Interviewer: How does a small protein grip a surface where exposed backbone, greasy side chains and charges lie close together?

Designer: It has to replace the hydrogen bonds that water provides while fitting the side chains around them. Here the target is a DUF922 domain-containing protein from Flavobacteriaceae, and the minibinder meets it mainly through its fourth strand. All structures and binding outcomes here are computed, not measured.

Interviewer: The target sequence is MYKGLLLLWVFLSLQTKESEIAWSADYKLQWSNFKGAPNMNSDAAATTASGITFGYRMSETDGQITQFKADVTAHFYPDKSWYKPEEVSNHILEHEQLHFDITELHARILRQHISKLQVPNSVNKELENWHQHVLKDLGAMQNAYDAASDFSRNKEQQTHWKETVTKQLAELKAFAKQD

The starting binder is MVLFKSVKKDGNKIEIVIIKEDENGNLIIITITIIIDKDGGKTTIDYPVTIISIFPSKAKLSPEEQLLKELLKQ

The predicted pose of the binder on its target:
Amino acid sequence: MYKGLLLLWVFLSLQTKESEIAWSADYKLQWSNFKGAPNMNSDAAATTASGITFGYRMSETDGQITQFKADVTAHFYPDKSWYKPEEVSNHILEHEQLHFDITELHARILRQHISKLQVPNSVNKELENWHQHVLKDLGAMQNAYDAASDFSRNKEQQTHWKETVTKQLAELKAFAKQD
Amino acid sequence: MVLFKSVKKDGNKIEIVIIKEDENGNLIIITITIIIDKDGGKTTIDYPVTIISIFPSKAKLSPEEQLLKELLKQ
Repeated sequence: MYKGLLLLWVFLSLQTKESEIAWSADYKLQWSNFKGAPNMNSDAAATTASGITFGYRMSETDGQITQFKADVTAHFYPDKSWYKPEEVSNHILEHEQLHFDITELHARILRQHISKLQVPNSVNKELENWHQHVLKDLGAMQNAYDAASDFSRNKEQQTHWKETVTKQLAELKAFAKQD
Repeated sequence: MVLFKSVKKDGNKIEIVIIKEDENGNLIIITITIIIDKDGGKTTIDYPVTIISIFPSKAKLSPEEQLLKELLKQ
């Protein structure tokens, strides 16, 4: 019964179209973007919900593929992200911003893999394989960041990770999303 | 683990929603829309996948700040 109510809440949330903020080099997150109800039973001061929206479209006419298009976007989800106003600082906001930057890094990695695809009969399988590989690496890197920075409390490690991620994003500048 | 699955047909349009949770608690939401146009012989498949990963960012007060907070508490 309890799991049925949880699934109903998840389903209803999806029907109202989740609010989302696409990653942009020109916009840094603000606490006003974190609109979720804080979990007061958690010892965390803040959390970030972010992920990759991967979409693609194929057009087929008379059994032949005539068009293929793929799009990859890193999104932040305001309604699933929260903070405790009495426990946060700009240092903690920068910690959460870097989680979002790591998500964008992996969006660029996925775009790079997609750019190398030839349009053969197996393109769907190659897309699925690269997508799953990138998601695994994203999760691993997000966990490694929190482990190394001790959830923002190791300021030297947070600075090191910011420098590293900034460099890696710059190395993949060619795969930033174009308008 | 699949948490939710639906299939809805509306004319020439089929919409499939799958919600999964992986072993780390990350949510995976898959929406597939299939539009079939038989007059032109064209089949268009739009396959947006939205993946929401929630990572505990356990940004915490430093030990010094936590001690100060406790000392100021009466």

What does V49Y do in the binder?

Designer: V49 only grazes target F54 and G55. With tyrosine, predicted binding is weaker. The ring packs on target Y56, but may be too bulky for the strands to sit comfortably together. The starting design remains the parent, the one to beat.

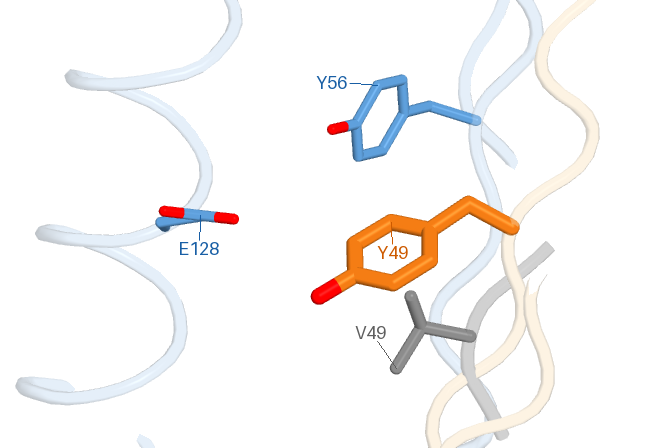
V49Y near target Y56 and E128, with the old binder overlaid on the new pose, the old side chain gray, the new orange and target residues blue. Each close-up shows one of several predicted models, with close polar atoms joined by dashes; the discussion ignores those that don't recur across predictions.

Interviewer: What about T31I/P56K/K60F?

Designer: T31 has no lasting target contact, and P56 brushes target T47. K60 forms a salt bridge with target D43 but lies against the like-charged R153. Predicted affinity rises, and this becomes the parent.

F60 packs on target D43, A44, F151 and R153, and its backbone hydrogen-bonds to F151 and S152. K56 rests on target A49, while I31 stays off the interface. Removing a charge repulsion and a proline from the binding strand could both help, but their shares cannot be separated.

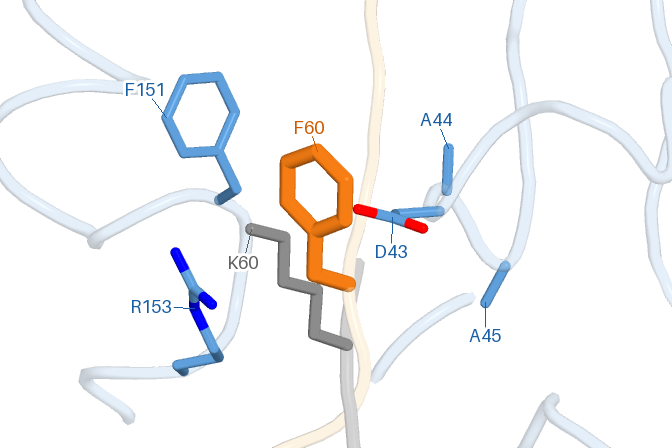
K60F with target D43, A44, A45, F151 and R153.

Interviewer: And T44K/A59S/K69R?

Designer: T44 hydrogen-bonds to target T61. A59 pairs with the backbone of target A45 and A46 and touches H95, and K69 forms a salt bridge with target E87. The set is predicted to be neutral, so the parent stays. S59 keeps the pairing and bonds to target E96, R69 keeps the bridge, and K44 trades its bond for packing on T61.

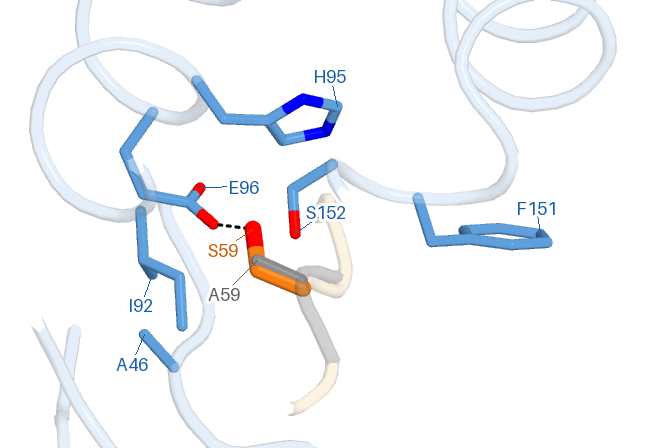
A59S with target A46, I92, H95, E96, F151 and S152.

Interviewer: How does K42N/E65Y fare?

Designer: K42 leans on target T61, and E65 has no steady partner in this parent. The pair scores below the parent. The shorter N42 hardly reaches target T61 and D62. Y65 packs on target E87 while binder K69 stops doing so, suggesting that the ring crowds out a useful neighbor, though either mutation could be responsible.

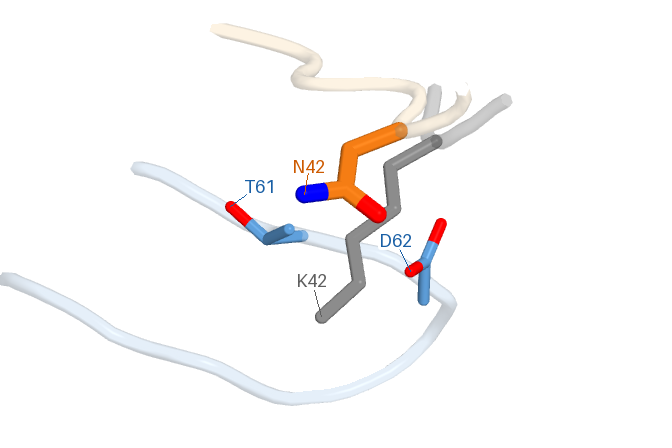
K42N beside target T61 and D62.

Interviewer: What happens with P48I?

Designer: P48 packs on target R57. The predicted effect is positive, and I48 is carried forward. It touches the same arginine, and binder S53 loses a hydrogen bond to target I52, so contacts don't explain the gain. The likely reason is backbone shape: proline lacks an amide hydrogen and disrupts strands, whereas branched isoleucine favors them.

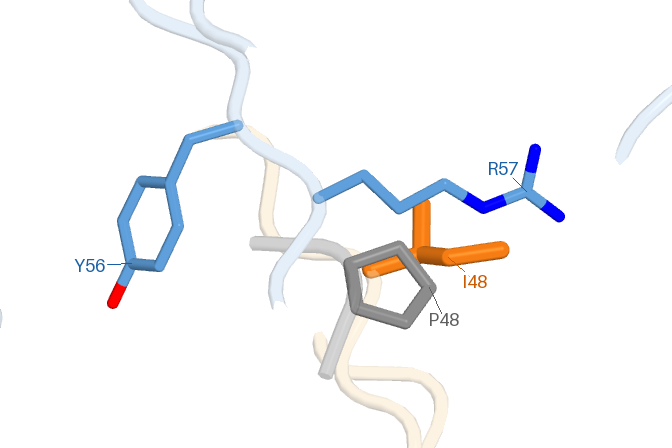
P48I beside target Y56 and R57.

Interviewer: What do you see with F4Y/S57H?

Designer: F4 has no persistent contact in this parent. S57 pairs with target T48, hydrogen-bonds to E96 and touches H99. Predicted binding is stronger, making this the new parent.

H57 keeps the pairing, packs on target H99 and Q142, and hydrogen-bonds to D146 in place of E96. Binder F55 also gains packing on target L135 and G139, though I54 leaves target A49. A ring that both fills space and bonds to an acid plausibly suits this polar patch. Y4 stays off the target, but an indirect contribution remains possible.

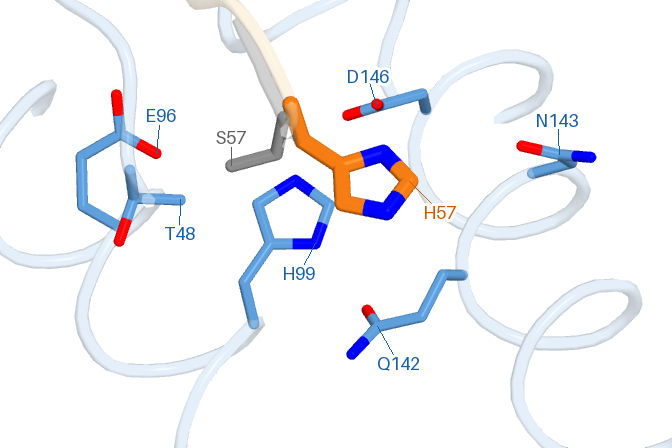
S57H among target T48, E96, H99, Q142, N143 and D146.

Interviewer: Where does K42I/D46L/A59F lead?

Designer: K42 packs on target T61 and D62. D46 forms a salt bridge with target R57 and a hydrogen bond with S59, and A59 pairs with target A45 and A46. Predicted affinity falls sharply.

The binder adopts another pose, with I42 pairing with target E60, L46 with Y56, and F59 lying on K80. Losing the salt bridge or forcing a ring into alanine's space could each dislodge the strand.

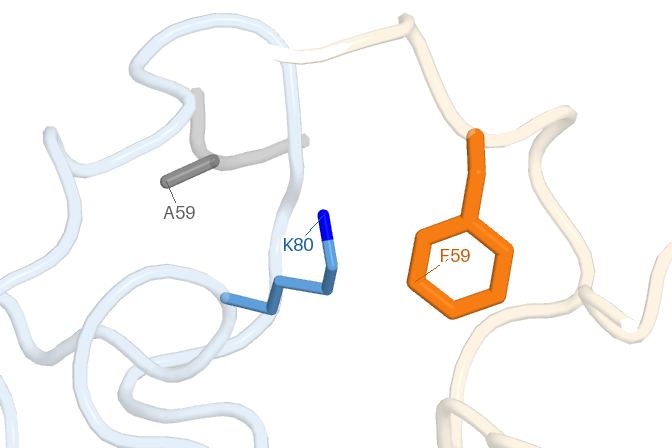
A59F near target K80, with the old binder overlaid on the new pose.

Interviewer: What does Q66R change?

Designer: Q66 holds nothing on the target consistently. Predicted binding is essentially unchanged, and the parent stands. R66 forms a salt bridge with target E87 while binder K69 loses its own, so one bridge apparently just replaces another.

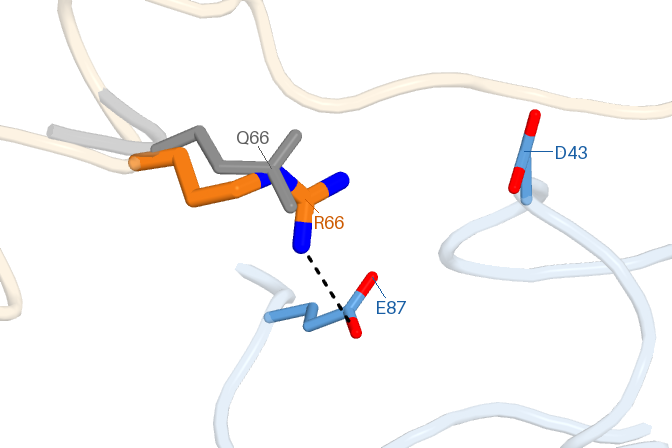
Q66R with target D43 and E87.

Interviewer: And F55L/K58M/A59R?

Designer: F55 pairs with target S50 and packs on L135, L138 and G139. K58 touches target A44, and A59 makes its backbone pairing. The combination is predicted to be deleterious.

L55 stays paired but packs only on L138, and M58 still touches A44. R59 loses the pairing and merely skims target F151. Binder H57 and F60 also lose hydrogen bonds. Leucine probably covers too little and arginine needs too much room, but neither is tested alone.

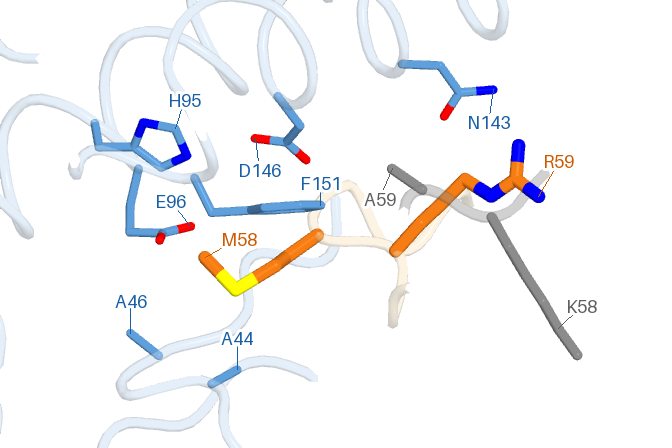
A59R and K58M with target A44, A46, H95, E96, N143, D146 and F151, the old binder overlaid on the new pose.

Interviewer: How about Y47F/V49S/E65L?

Designer: Y47 pairs with target M58 and packs on M58 and E60. V49 now pairs with and packs on target Y56, and E65 forms a salt bridge with target K155. This design scores far below the parent.

F47 pairs with target Y56 and S49 with F54, so this stretch has slipped by two residues. L65 has no stable contact, and binder H57 loses its bond to target D146. Serine, a poorer strand former than valine, may permit the slip, though the other mutations could contribute.

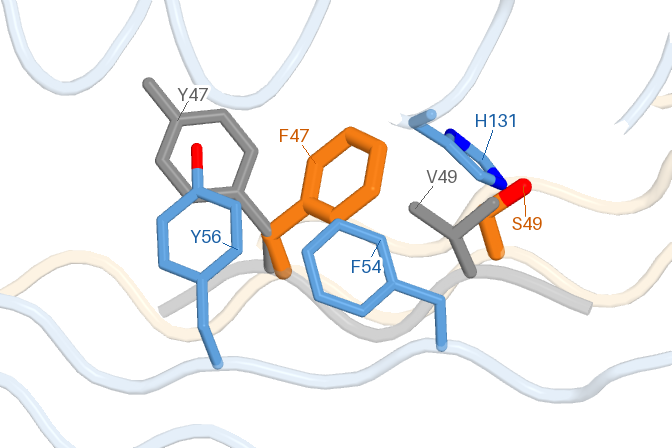
Y47F and V49S with target F54, Y56 and H131, the old binder overlaid on the new pose.

Interviewer: What comes of T44K/Y47T?

Designer: T44 bonds to target T61, and Y47 lies across target M58 and E60. Predicted affinity holds level, so neither is kept. K44 packs on T61, while T47 retains the backbone pairing with M58 without the ring's packing. Threonine's liking for strands may compensate.

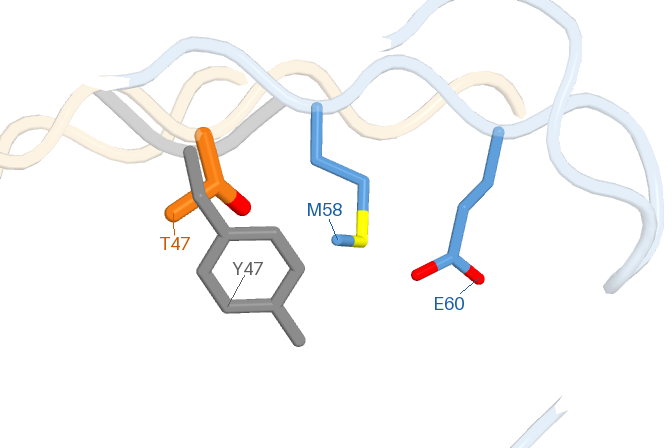
Y47T beside target M58 and E60.

Interviewer: And T44K/K69R?

Designer: The parent has T44 bonded to target T61 and K69 bridged to target E87. The predicted effect is negligible. K44 only brushes target E60 and T61. R69 packs on E87 and swaps the bridge for a hydrogen bond to the backbone of target V88. Both positions seem tolerant of these polar exchanges.

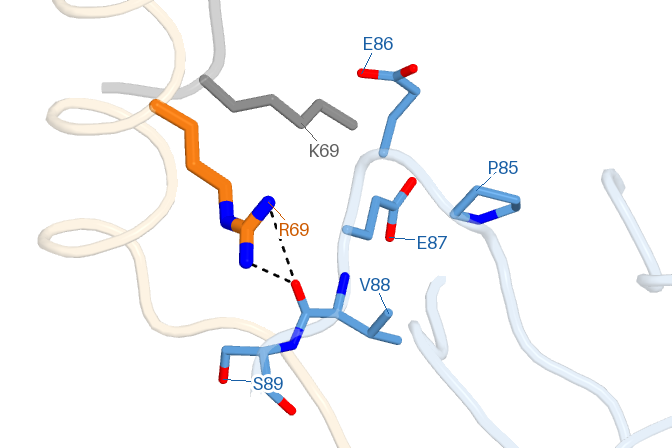
K69R with target P85, E86, E87, V88 and S89.

Interviewer: What about Y47T/A59S?

Designer: Y47 packs on and pairs with target M58, and A59 pairs with target A45 and A46. The design scores about level with the parent. Both pairings survive, and S59 again bonds to target E96. Serine is evidently small enough, but its new bond may only repay the cost of shedding water.

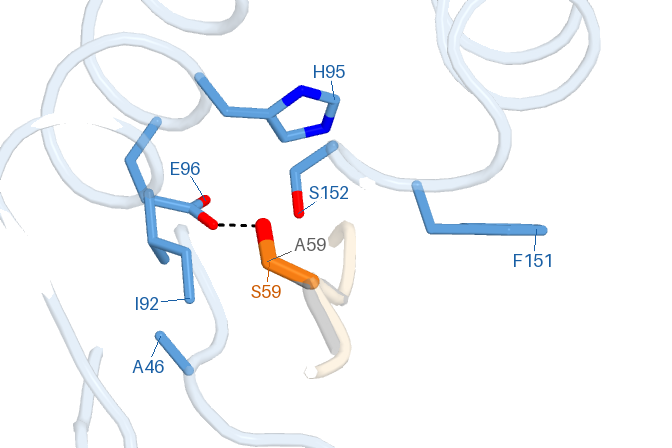
A59S amid target A46, I92, H95, E96, F151 and S152.

Interviewer: What does Y47T do alone?

Designer: It removes the ring lying on target M58 and E60, and is predicted to be neutral. T47 still pairs with M58, suggesting that the backbone matters more here than the ring.

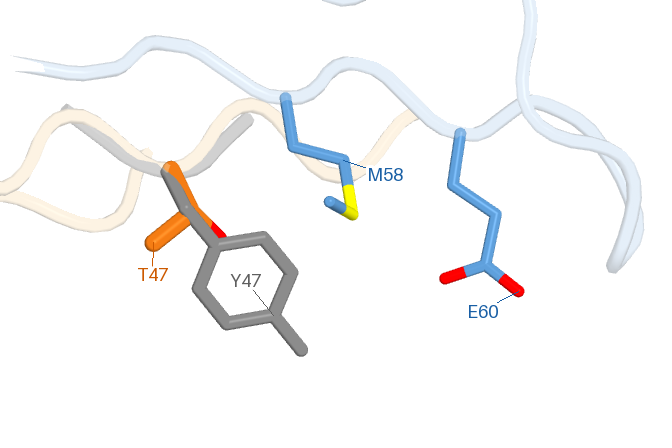
Y47T with target M58 and E60.

Interviewer: And K69R alone?

Designer: K69 packs against and forms a salt bridge with target E87. Predicted binding is about the same with arginine, leaving the parent in place. R69 instead hydrogen-bonds to the backbone of target E86 and V88, apparently an even trade.

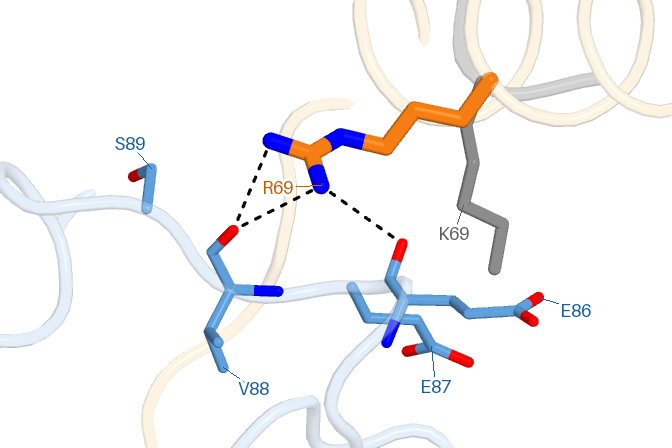
K69R near target E86, E87, V88 and S89.

Interviewer: How does the round with Y47F/F55W/A59L go?

Designer: Y47 pairs with target M58, F55 with S50, and A59 with A45 and A46, while the F55 ring covers target L135, L138 and G139. The predicted effect is negative.

The pose changes. F47 pairs with target Y56, and W55 pairs with T48 and takes over H57's place on target H99 and Q142. L59 packs on target A45 and E87. Extra bulk at 55 or 59 may push the strand along, although Y47F also features in the earlier slip.

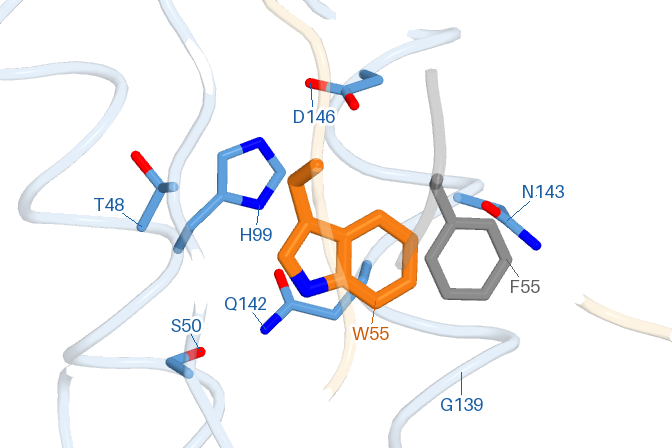
F55W with target T48, S50, H99, G139, Q142, N143 and D146, the old binder overlaid on the new pose.

Interviewer: Which design comes out best overall?

Designer: The one carrying F4Y/T31I/P48I/P56K/S57H/K60F. Its predicted binding is far stronger than the start's, and its interface is modelled with confidence.

Its sequence is MVLYKSVKKDGNKIEIVIIKEDENGNLIIIIITIIIDKDGGKTTIDYIVTIISIFKHKAFLSPEEQLLKELLKQ

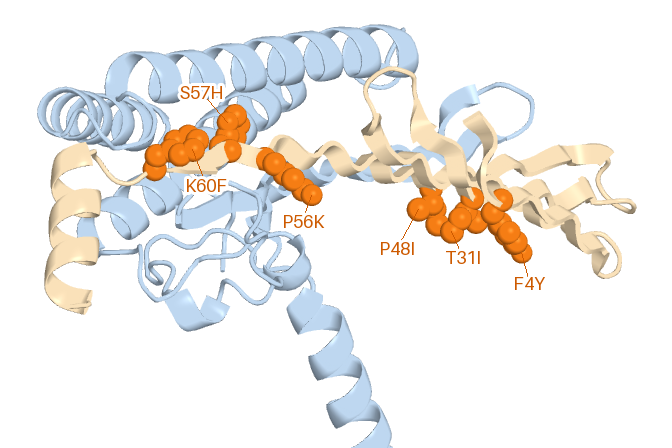
The final complex, with the target pale blue, the binder pale orange and side chains that differ from the start as orange spheres.

Interviewer: So what does this target want?

Designer: The predictions favor a long, proline-free strand, with binder residues 43 to 59 paired along target D62 to A45. They favor branched side chains at binder positions 48 and 49, phenylalanine at 55 against target L135 and L138, histidine at 57 reaching D146, and an aromatic ring at 60 beside F151 and R153. Position 59 appears to need alanine or serine. Binder D46 and E65 are worth keeping opposite target R57 and K155, though those preferences, like the ones at 55, 57, 59 and 60, come from combined mutations.

Positions 44, 66 and 69 tolerate the basic residues tried, and 47 accepts threonine, all without predicted gain. Avoid bulk at 49 or 59, a positive charge beside target R153, and combinations that shift the strand's pairing.